# Editing a minibinder against a CpXC domain-containing protein

The target is a CpXC domain-containing protein from Atribacterota.

Target sequence: MSVCEHIEFQCPSCNSSQTVEIWRSINTQENPELKKELFEGRVNVFHCLECDFEGSLPVDLLYHDVGNQFCVQFFPFEWVLDDKFIQRFRFQDGNVVFDLQKDILNLPAYLQNFQITFNMNEMIRYIIFLEKVLQAGKNR

Starting binder: MSEELIEKIKNMSREEAIELVNKLMEIVIDTGDADLIYEFLEKRQKVFSAILADDIEKAKELVKQIVEMVESR

Predicted structure:
Amino acid sequence: MSVCEHIEFQCPSCNSSQTVEIWRSINTQENPELKKELFEGRVNVFHCLECDFEGSLPVDLLYHDVGNQFCVQFFPFEWVLDDKFIQRFRFQDGNVVFDLQKDILNLPAYLQNFQITFNMNEMIRYIIFLEKVLQAGKNR
Amino acid sequence: MSEELIEKIKNMSREEAIELVNKLMEIVIDTGDADLIYEFLEKRQKVFSAILADDIEKAKELVKQIVEMVESR
């Protein structure tokens, strides 16, 4: 399931406070339209209502391709400077798993160790690469 | 591998390790060598997992292996 939230965000240019919709996860089976939005650079991008500022929101994003059975986890690059963020994964050998707030038994292996990215453009390139590799295995 | 690059890897931060691996990914994908690309992506994931496990020395060793792998090809 794709997950969205609403957060309060202060425009870094004009300081106006606005409620913005963010996506925490994209499930390509439930919301195939969000894949297009991601590839066109519109997911989790802030557009100020009061001025012309535009910029990426500093939030994480999980991309889940159910049909091809892969997950790509994006984290903002600046989070690597935060020891508190790093410590979250220390006792999991650095593994990132599906929905850490829920104990879901019998998870497929690809849901127990996501592919990690720290750049949105890298995330998109990796998704495209994974699709090409997996489609080559499916053809014929 | 040059002595200068060996010393840079020895002293690199986790953010520098991520930046180098991402730069190498661009180079590796452009080779079109499927075996190299596959091996690179597996090691890349291990670097990032080591960083998130707060094991920078393991991450550095894996980065060194990636550089050697790319230079040998």
């Amino acid at each position: 399931m794709s997950v969205c939230e609403h957060i309060e965000f202060q425009c870094p240019s004009c300081n106006s406070s606005q409620t913005v919709e963010i996506w925490r996860s994209i499930n390509t089976q439930e919301n195939p339209e969000l894949k297009k939005e991601l590839f066109e650079g519109r997911v989790n991008v802030f557009h100020c209502l009061e001025c012309d500022f535009e910029g990426s929101l500093p939030v994480d994003l999980l991309y889940h391709d159910v049909g091809n059975q892969f997950c790509v986890q994006f984290f903002p690059f600046e989070w690597v400077l935060d020891d508190k963020f790093i410590q979250r994964f220390r006792f999991q050998d650095g593994n990132v798993v599906f929905d850490l707030q829920k104990d879901i038994l019998n998870l497929p292996a690809y849901l127990q160790n996501f592919q990690i990215t720290f750049n949105m453009n890298e995330m998109i390139r990796y998704i495209i690469f994974l699709e090409k590799v997996l489609q080559a295995g499916k053809n014929r | 591998m040059s002595e200068e690059l060996i010393e840079k890897i020895k002293n690199m931060s986790r953010e520098e390790a991520i930046e180098l691996v991402n730069k190498l990914m661009e180079i590796v994908i452009d080779t079109g060598d499927a075996d190299l690309i596959y091996e690179f992506l597996e090691k890349r994931q291990k670097v990032f997992s080591a960083i998130l496990a707060d094991d920078i020395e393991k991450a550095k060793e894996l980065v060194k292996q990636i550089v050697e792998m790319v230079e040998s090809r």

All structures and outcomes here are computed predictions, untested by experiment.

## Beside the target's Glu122–Phe129 stretch

The first step combines Ile29Leu in the binder's second helix with Ala34Val and Tyr38Leu in its third. None of the original residues touches the target consistently. Predicted binding is stronger, and this becomes the baseline, the design that further edits build on. Leu29 now meets target Arg125 and Phe129, Leu38 also reaches Phe129, and Val34 stays clear. The salt bridge to Arg125 passes from binder Glu26 to Asp30. Covering the aromatic ring probably helps, though no single edit can take the credit.

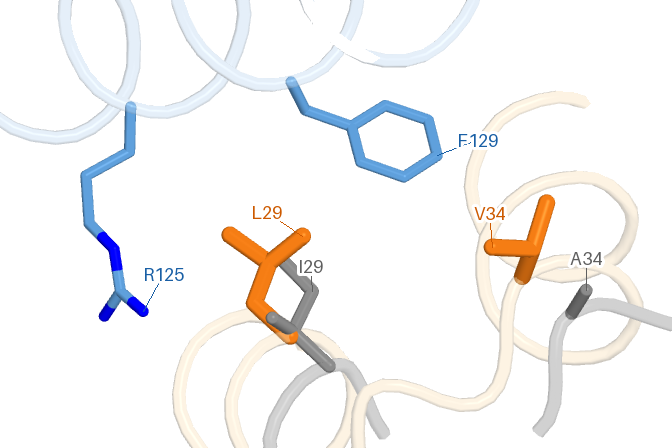
Ile29Leu and Ala34Val with target Arg125 and Phe129; old side chains are gray, new ones orange and target residues blue. These views use one predicted model apiece and draw its polar contacts as dashes; the text goes by what most predictions agree on, which may be fewer bonds.

Met25Leu changes a residue lying against target Glu122 and Tyr126. This variant is predicted to bind worse, so methionine stays. Leucine keeps Glu122 but loses Tyr126, perhaps because a shorter, branched chain cannot reach both.

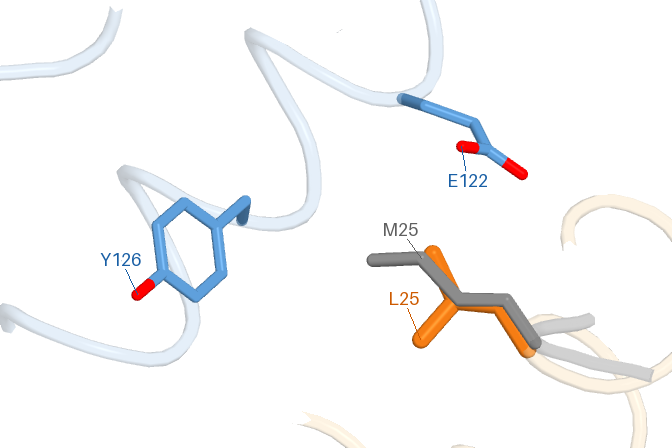
Met25Leu beside target Glu122 and Tyr126.

## Around target Ile116 and Glu122

Ser49Ile replaces a third-helix serine that only grazes target Asp93, Gly94, Asn95, Asn113 and Ile116. Predicted binding strengthens, and the edit joins the baseline. Isoleucine settles against Gly94, where the absence of a side chain plausibly leaves room for a larger nonpolar group.

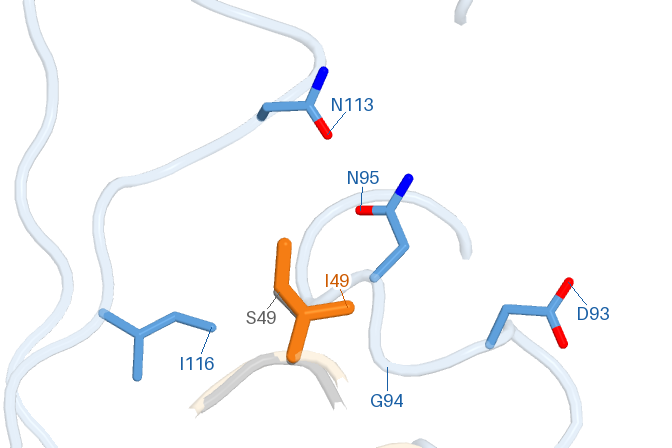
Ser49Ile among target Asp93, Gly94, Asn95, Asn113 and Ile116.

Next, Arg44His exchanges an arginine that hydrogen-bonds to the backbone of target Ile116. Predicted binding is far weaker, and the edit is dropped. Histidine merely brushes target Ile116 and Glu122, and binder Gln45 loses its bond to the target Phe114 backbone. The ring is probably too short to stand in for arginine.

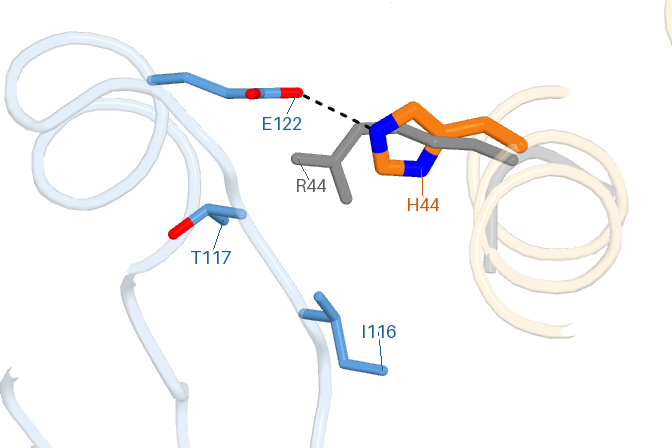
Arg44His with target Ile116, Thr117 and Glu122.

Arg44Lys, Leu52Ser and Asp54Tyr come together. Besides the arginine's backbone bond, they involve Leu52, nestled among target Phe85, Phe89, Gly94 and Ile116, and the loop residue Asp54, which touches target Ile86 and forms a salt bridge with Arg90. The combination is predicted to bind much worse and is discarded. It cannot be placed reliably on the target, so its contacts are unknown. A small polar serine would poorly suit that hydrophobic patch, but any of the edits could contribute.

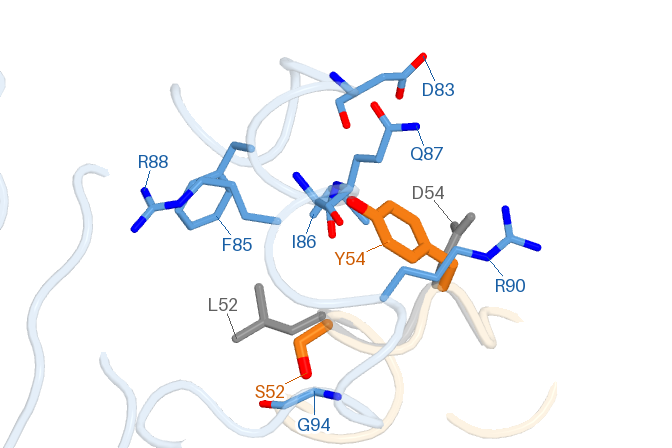
Leu52Ser and Asp54Tyr overlaid on the baseline pose, near target Phe85, Ile86, Arg90 and Gly94.

Another step joins Glu15Leu, Met25His and Ile49Tyr. In the baseline, Glu15 rests on target Phe77 and Leu81, Met25 on target Glu122 and Tyr126, and Ile49 on target Gly94. Predicted binding weakens sharply, and none is kept. Leu15 retains the same partners, while His25 hydrogen-bonds to Glu122 but leaves Tyr126. Tyr49 reaches target Val96, Ile116 and the Phe114 backbone, yet binder Gln45 and Leu52 stop packing against Ile116. The new contacts may come at the expense of more useful ones.

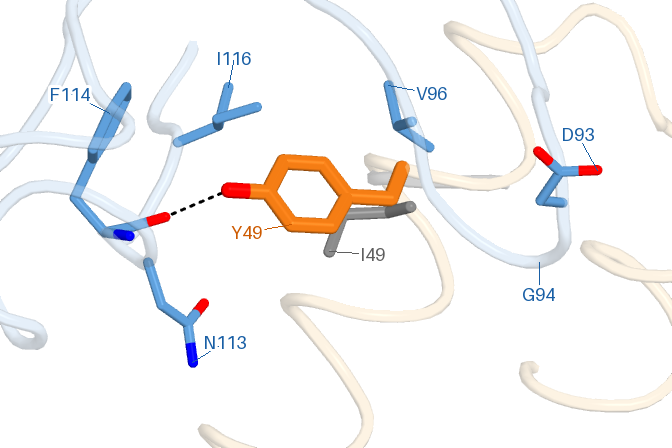
Ile49Tyr near target Gly94, Val96, Phe114 and Ile116.

Met25Gln alone alters the side chain spanning target Glu122 and Tyr126. It is predicted to bind far worse, leaving the baseline unchanged. No dependable binding arrangement emerges. Glutamine is about as long as methionine, so this result and the leucine one suggest that both nonpolar character and reach matter.

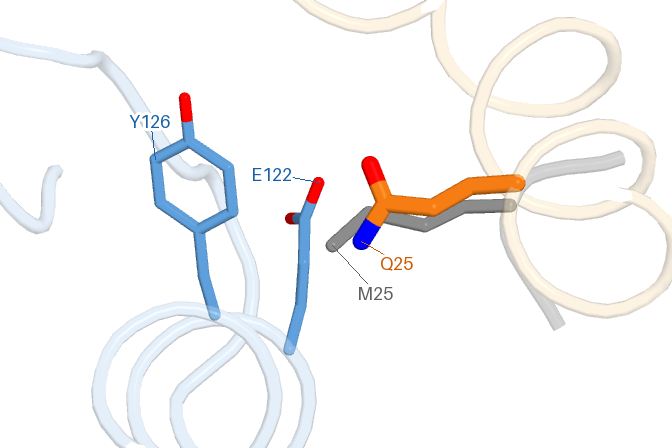
Met25Gln beside target Glu122 and Tyr126.

Gln45Met replaces a residue that hydrogen-bonds to the target backbone at Phe114 and Ile116 and leans on Gln115 and Ile116. Much weaker predicted binding follows, and glutamine stays. The variant's placement is uncertain, but methionine lacks an amide's paired donor and acceptor, which likely leaves those backbone groups without partners.

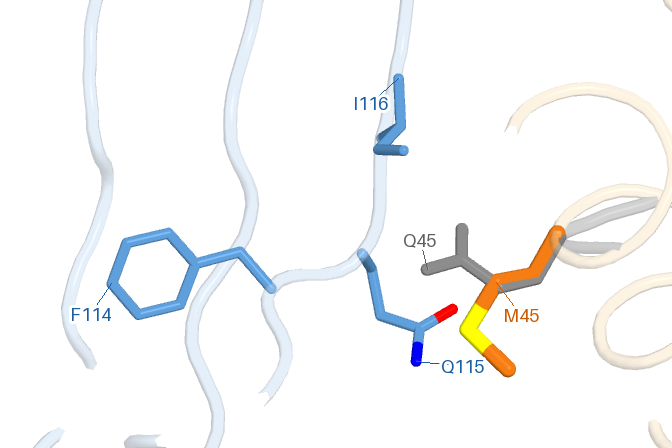
Gln45Met overlaid on the baseline pose, with target Phe114, Gln115 and Ile116.

## Around target Tyr126 and Phe129

Leu41Lys puts a charge on a third-helix position touching target Tyr126 and Phe129. The design is predicted to bind better and becomes the baseline. Lysine lies along target Phe129 and Leu130, and the whole binder shifts. Its Asn22 gains a hydrogen bond to target Glu122, its Met25 reaches target Arg125, and its Arg14 trades target Val80, Asp83 and Ile86 for Phe77. Lysine's hydrocarbon stem can cover nonpolar surface while its tip stays in water, though the gain may owe more to the repositioning.

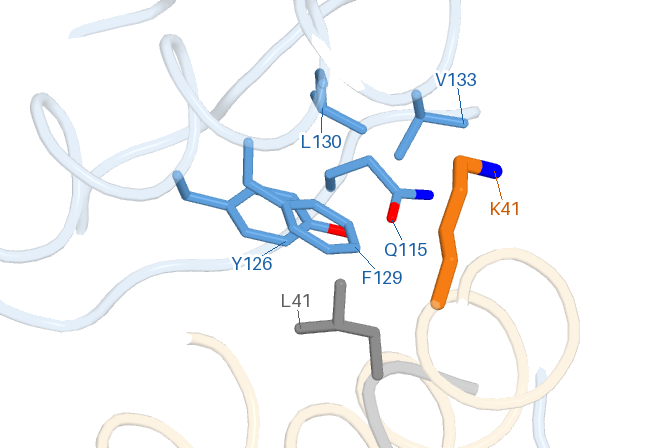
Leu41Lys with target Gln115, Tyr126, Phe129, Leu130 and Val133.

Arg44His returns on this baseline, where the arginine contacts target Tyr126 as well as bonding to the Ile116 backbone. Predicted binding is again far weaker, and arginine is retained. No reliable pose results, consistent with a continued need for arginine's reach after the shift.

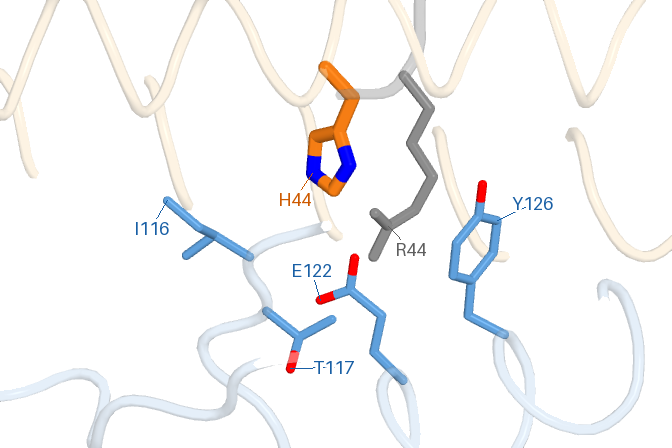
Arg44His with target Ile116, Thr117, Glu122 and Tyr126.

Met25Phe, Leu29Phe and Lys41Glu alter residues that all touch target Phe129. Met25 also meets target Arg125 and Tyr126, Leu29 target Lys132, and Lys41 target Leu130. The trio is predicted to bind worse and is set aside. The binder moves, leaving Phe25 and Glu41 on Tyr126, and Phe29 on Arg125 and Phe129. Binder Asn22 loses target Glu122. Bulkier rings or the reversed charge could be responsible; this step cannot separate them.

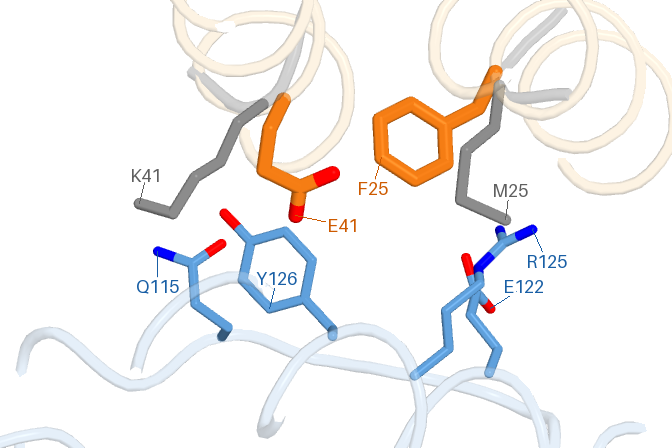
Met25Phe and Lys41Glu near target Gln115, Glu122, Arg125 and Tyr126, with the baseline binder overlaid on the variant's pose.

Asn22Thr edits the second-helix residue that hydrogen-bonds to target Glu122. Predicted binding is much weaker, so asparagine remains. Threonine touches target Asn119 instead, and binder Met25 comes away from target Arg125 and Phe129 as the pose changes. The amide's bond probably helps hold this helix in position.

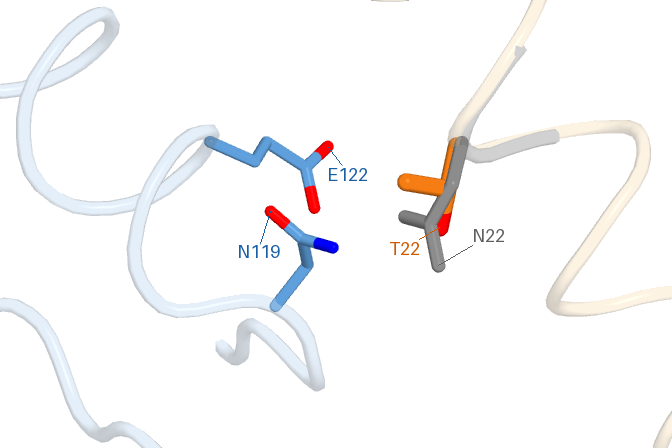
Asn22Thr near target Asn119 and Glu122, with the baseline binder overlaid on the variant's pose.

Glu15Val, Phe40Met and Arg44Val follow. Glu15 now only skims target Phe77, Phe40 sits against target Phe129, and Arg44 engages target Ile116 and Tyr126. This variant is predicted to bind far worse and is not carried forward. In an altered pose, Val15 contacts target Phe77 and Leu81, but Met40 has no steady partner and Val44 hardly reaches Tyr126. Losing the arginine's backbone bond is a likely contributor, although its effect is not isolated here.

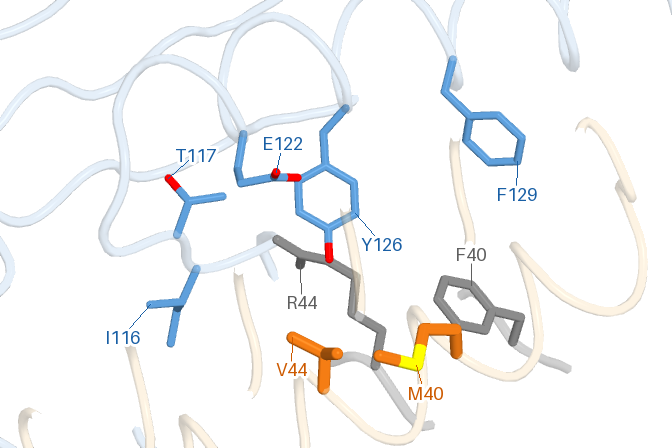
Arg44Val and Phe40Met near target Ile116, Glu122, Tyr126 and Phe129.

Ile37Met swaps a side chain resting on target Phe129 and Val133. Predicted binding is essentially unchanged, and the baseline keeps isoleucine. Methionine covers the same residues, with some contacts gained and others lost elsewhere, suggesting that either nonpolar shape serves.

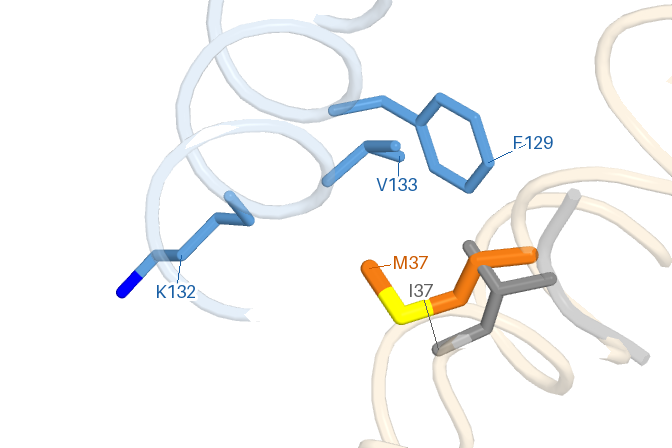
Ile37Met beside target Phe129, Lys132 and Val133.

## The patch around target Phe89 and Phe118

Arg44Ser, Phe48Leu and Leu52Phe run along one face of the third helix. Arg44 meets target Ile116 and Tyr126; Phe48 covers target Ile116, Thr117, Phe118 and Glu122; and Leu52 sits among target Phe75, Phe85, Phe89, Phe91 and Ile116. Predicted binding is far weaker, and the baseline stands. The binder shifts, with Ser44 out of steady contact, Leu48 on Ile116 and Phe118, and Phe52 on just target Ile86 and Phe89. Both the missing backbone bond and a ring too bulky for leucine's niche are plausible causes.

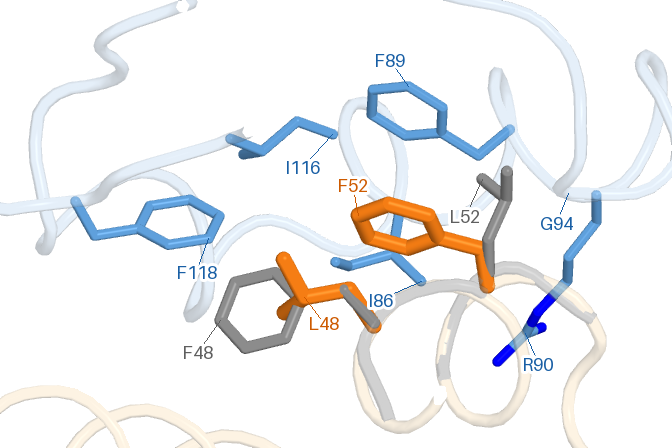
Leu52Phe and Phe48Leu near target Ile86, Phe89, Ile116 and Phe118, with the baseline binder overlaid on the variant's pose.

Phe48Met changes only the residue covering target Ile116, Thr117, Phe118 and Glu122. It is predicted to bind about as well, and phenylalanine stays. Methionine retains Ile116 and Phe118, while binder Arg44 gains a salt bridge with Glu122. Nonpolar cover seems to matter more here than an aromatic ring.

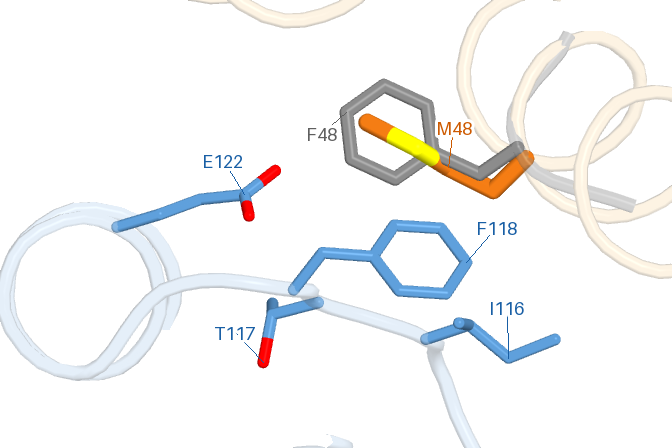
Phe48Met against target Ile116, Thr117, Phe118 and Glu122.

## The whole interface

The best design carries Ile29Leu, Ala34Val, Tyr38Leu, Leu41Lys and Ser49Ile. It is predicted to bind far better than the starting binder, with a confidently modelled interface.

Final binder: MSEELIEKIKNMSREEAIELVNKLMEIVLDTGDVDLILEFKEKRQKVFIAILADDIEKAKELVKQIVEMVESR

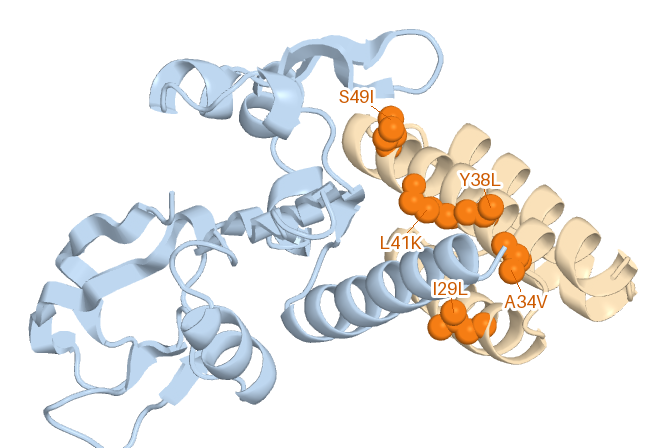
The final complex, with the target pale blue, the binder pale orange and side chains that differ from the start as orange spheres.

The predictions favor a binder with precise hydrogen bonds set between nonpolar patches. Arg44 and Gln45 grip the target backbone at Ile116 and, for Gln45, Phe114, while Asn22 bonds to target Glu122. Every replacement tried at these positions greatly weakens predicted binding.

On one side, binder Met25, Leu29, Ile37, Phe40 and the stem of Lys41 surround target Phe129, with lysine preferred to leucine at 41. On the other, binder Phe48 covers target Ile116 and Phe118, Ile49 fills the space by target Gly94, and Leu52 enters the target's phenylalanine cluster. Methionine is tolerated at binder positions 37 and 48.

The predictions argue against shortening Arg44, removing the amides at 22 and 45, or putting a branched or polar residue at 25. Leucine also looks the safest choice at 52, though its alternatives appear only alongside other edits.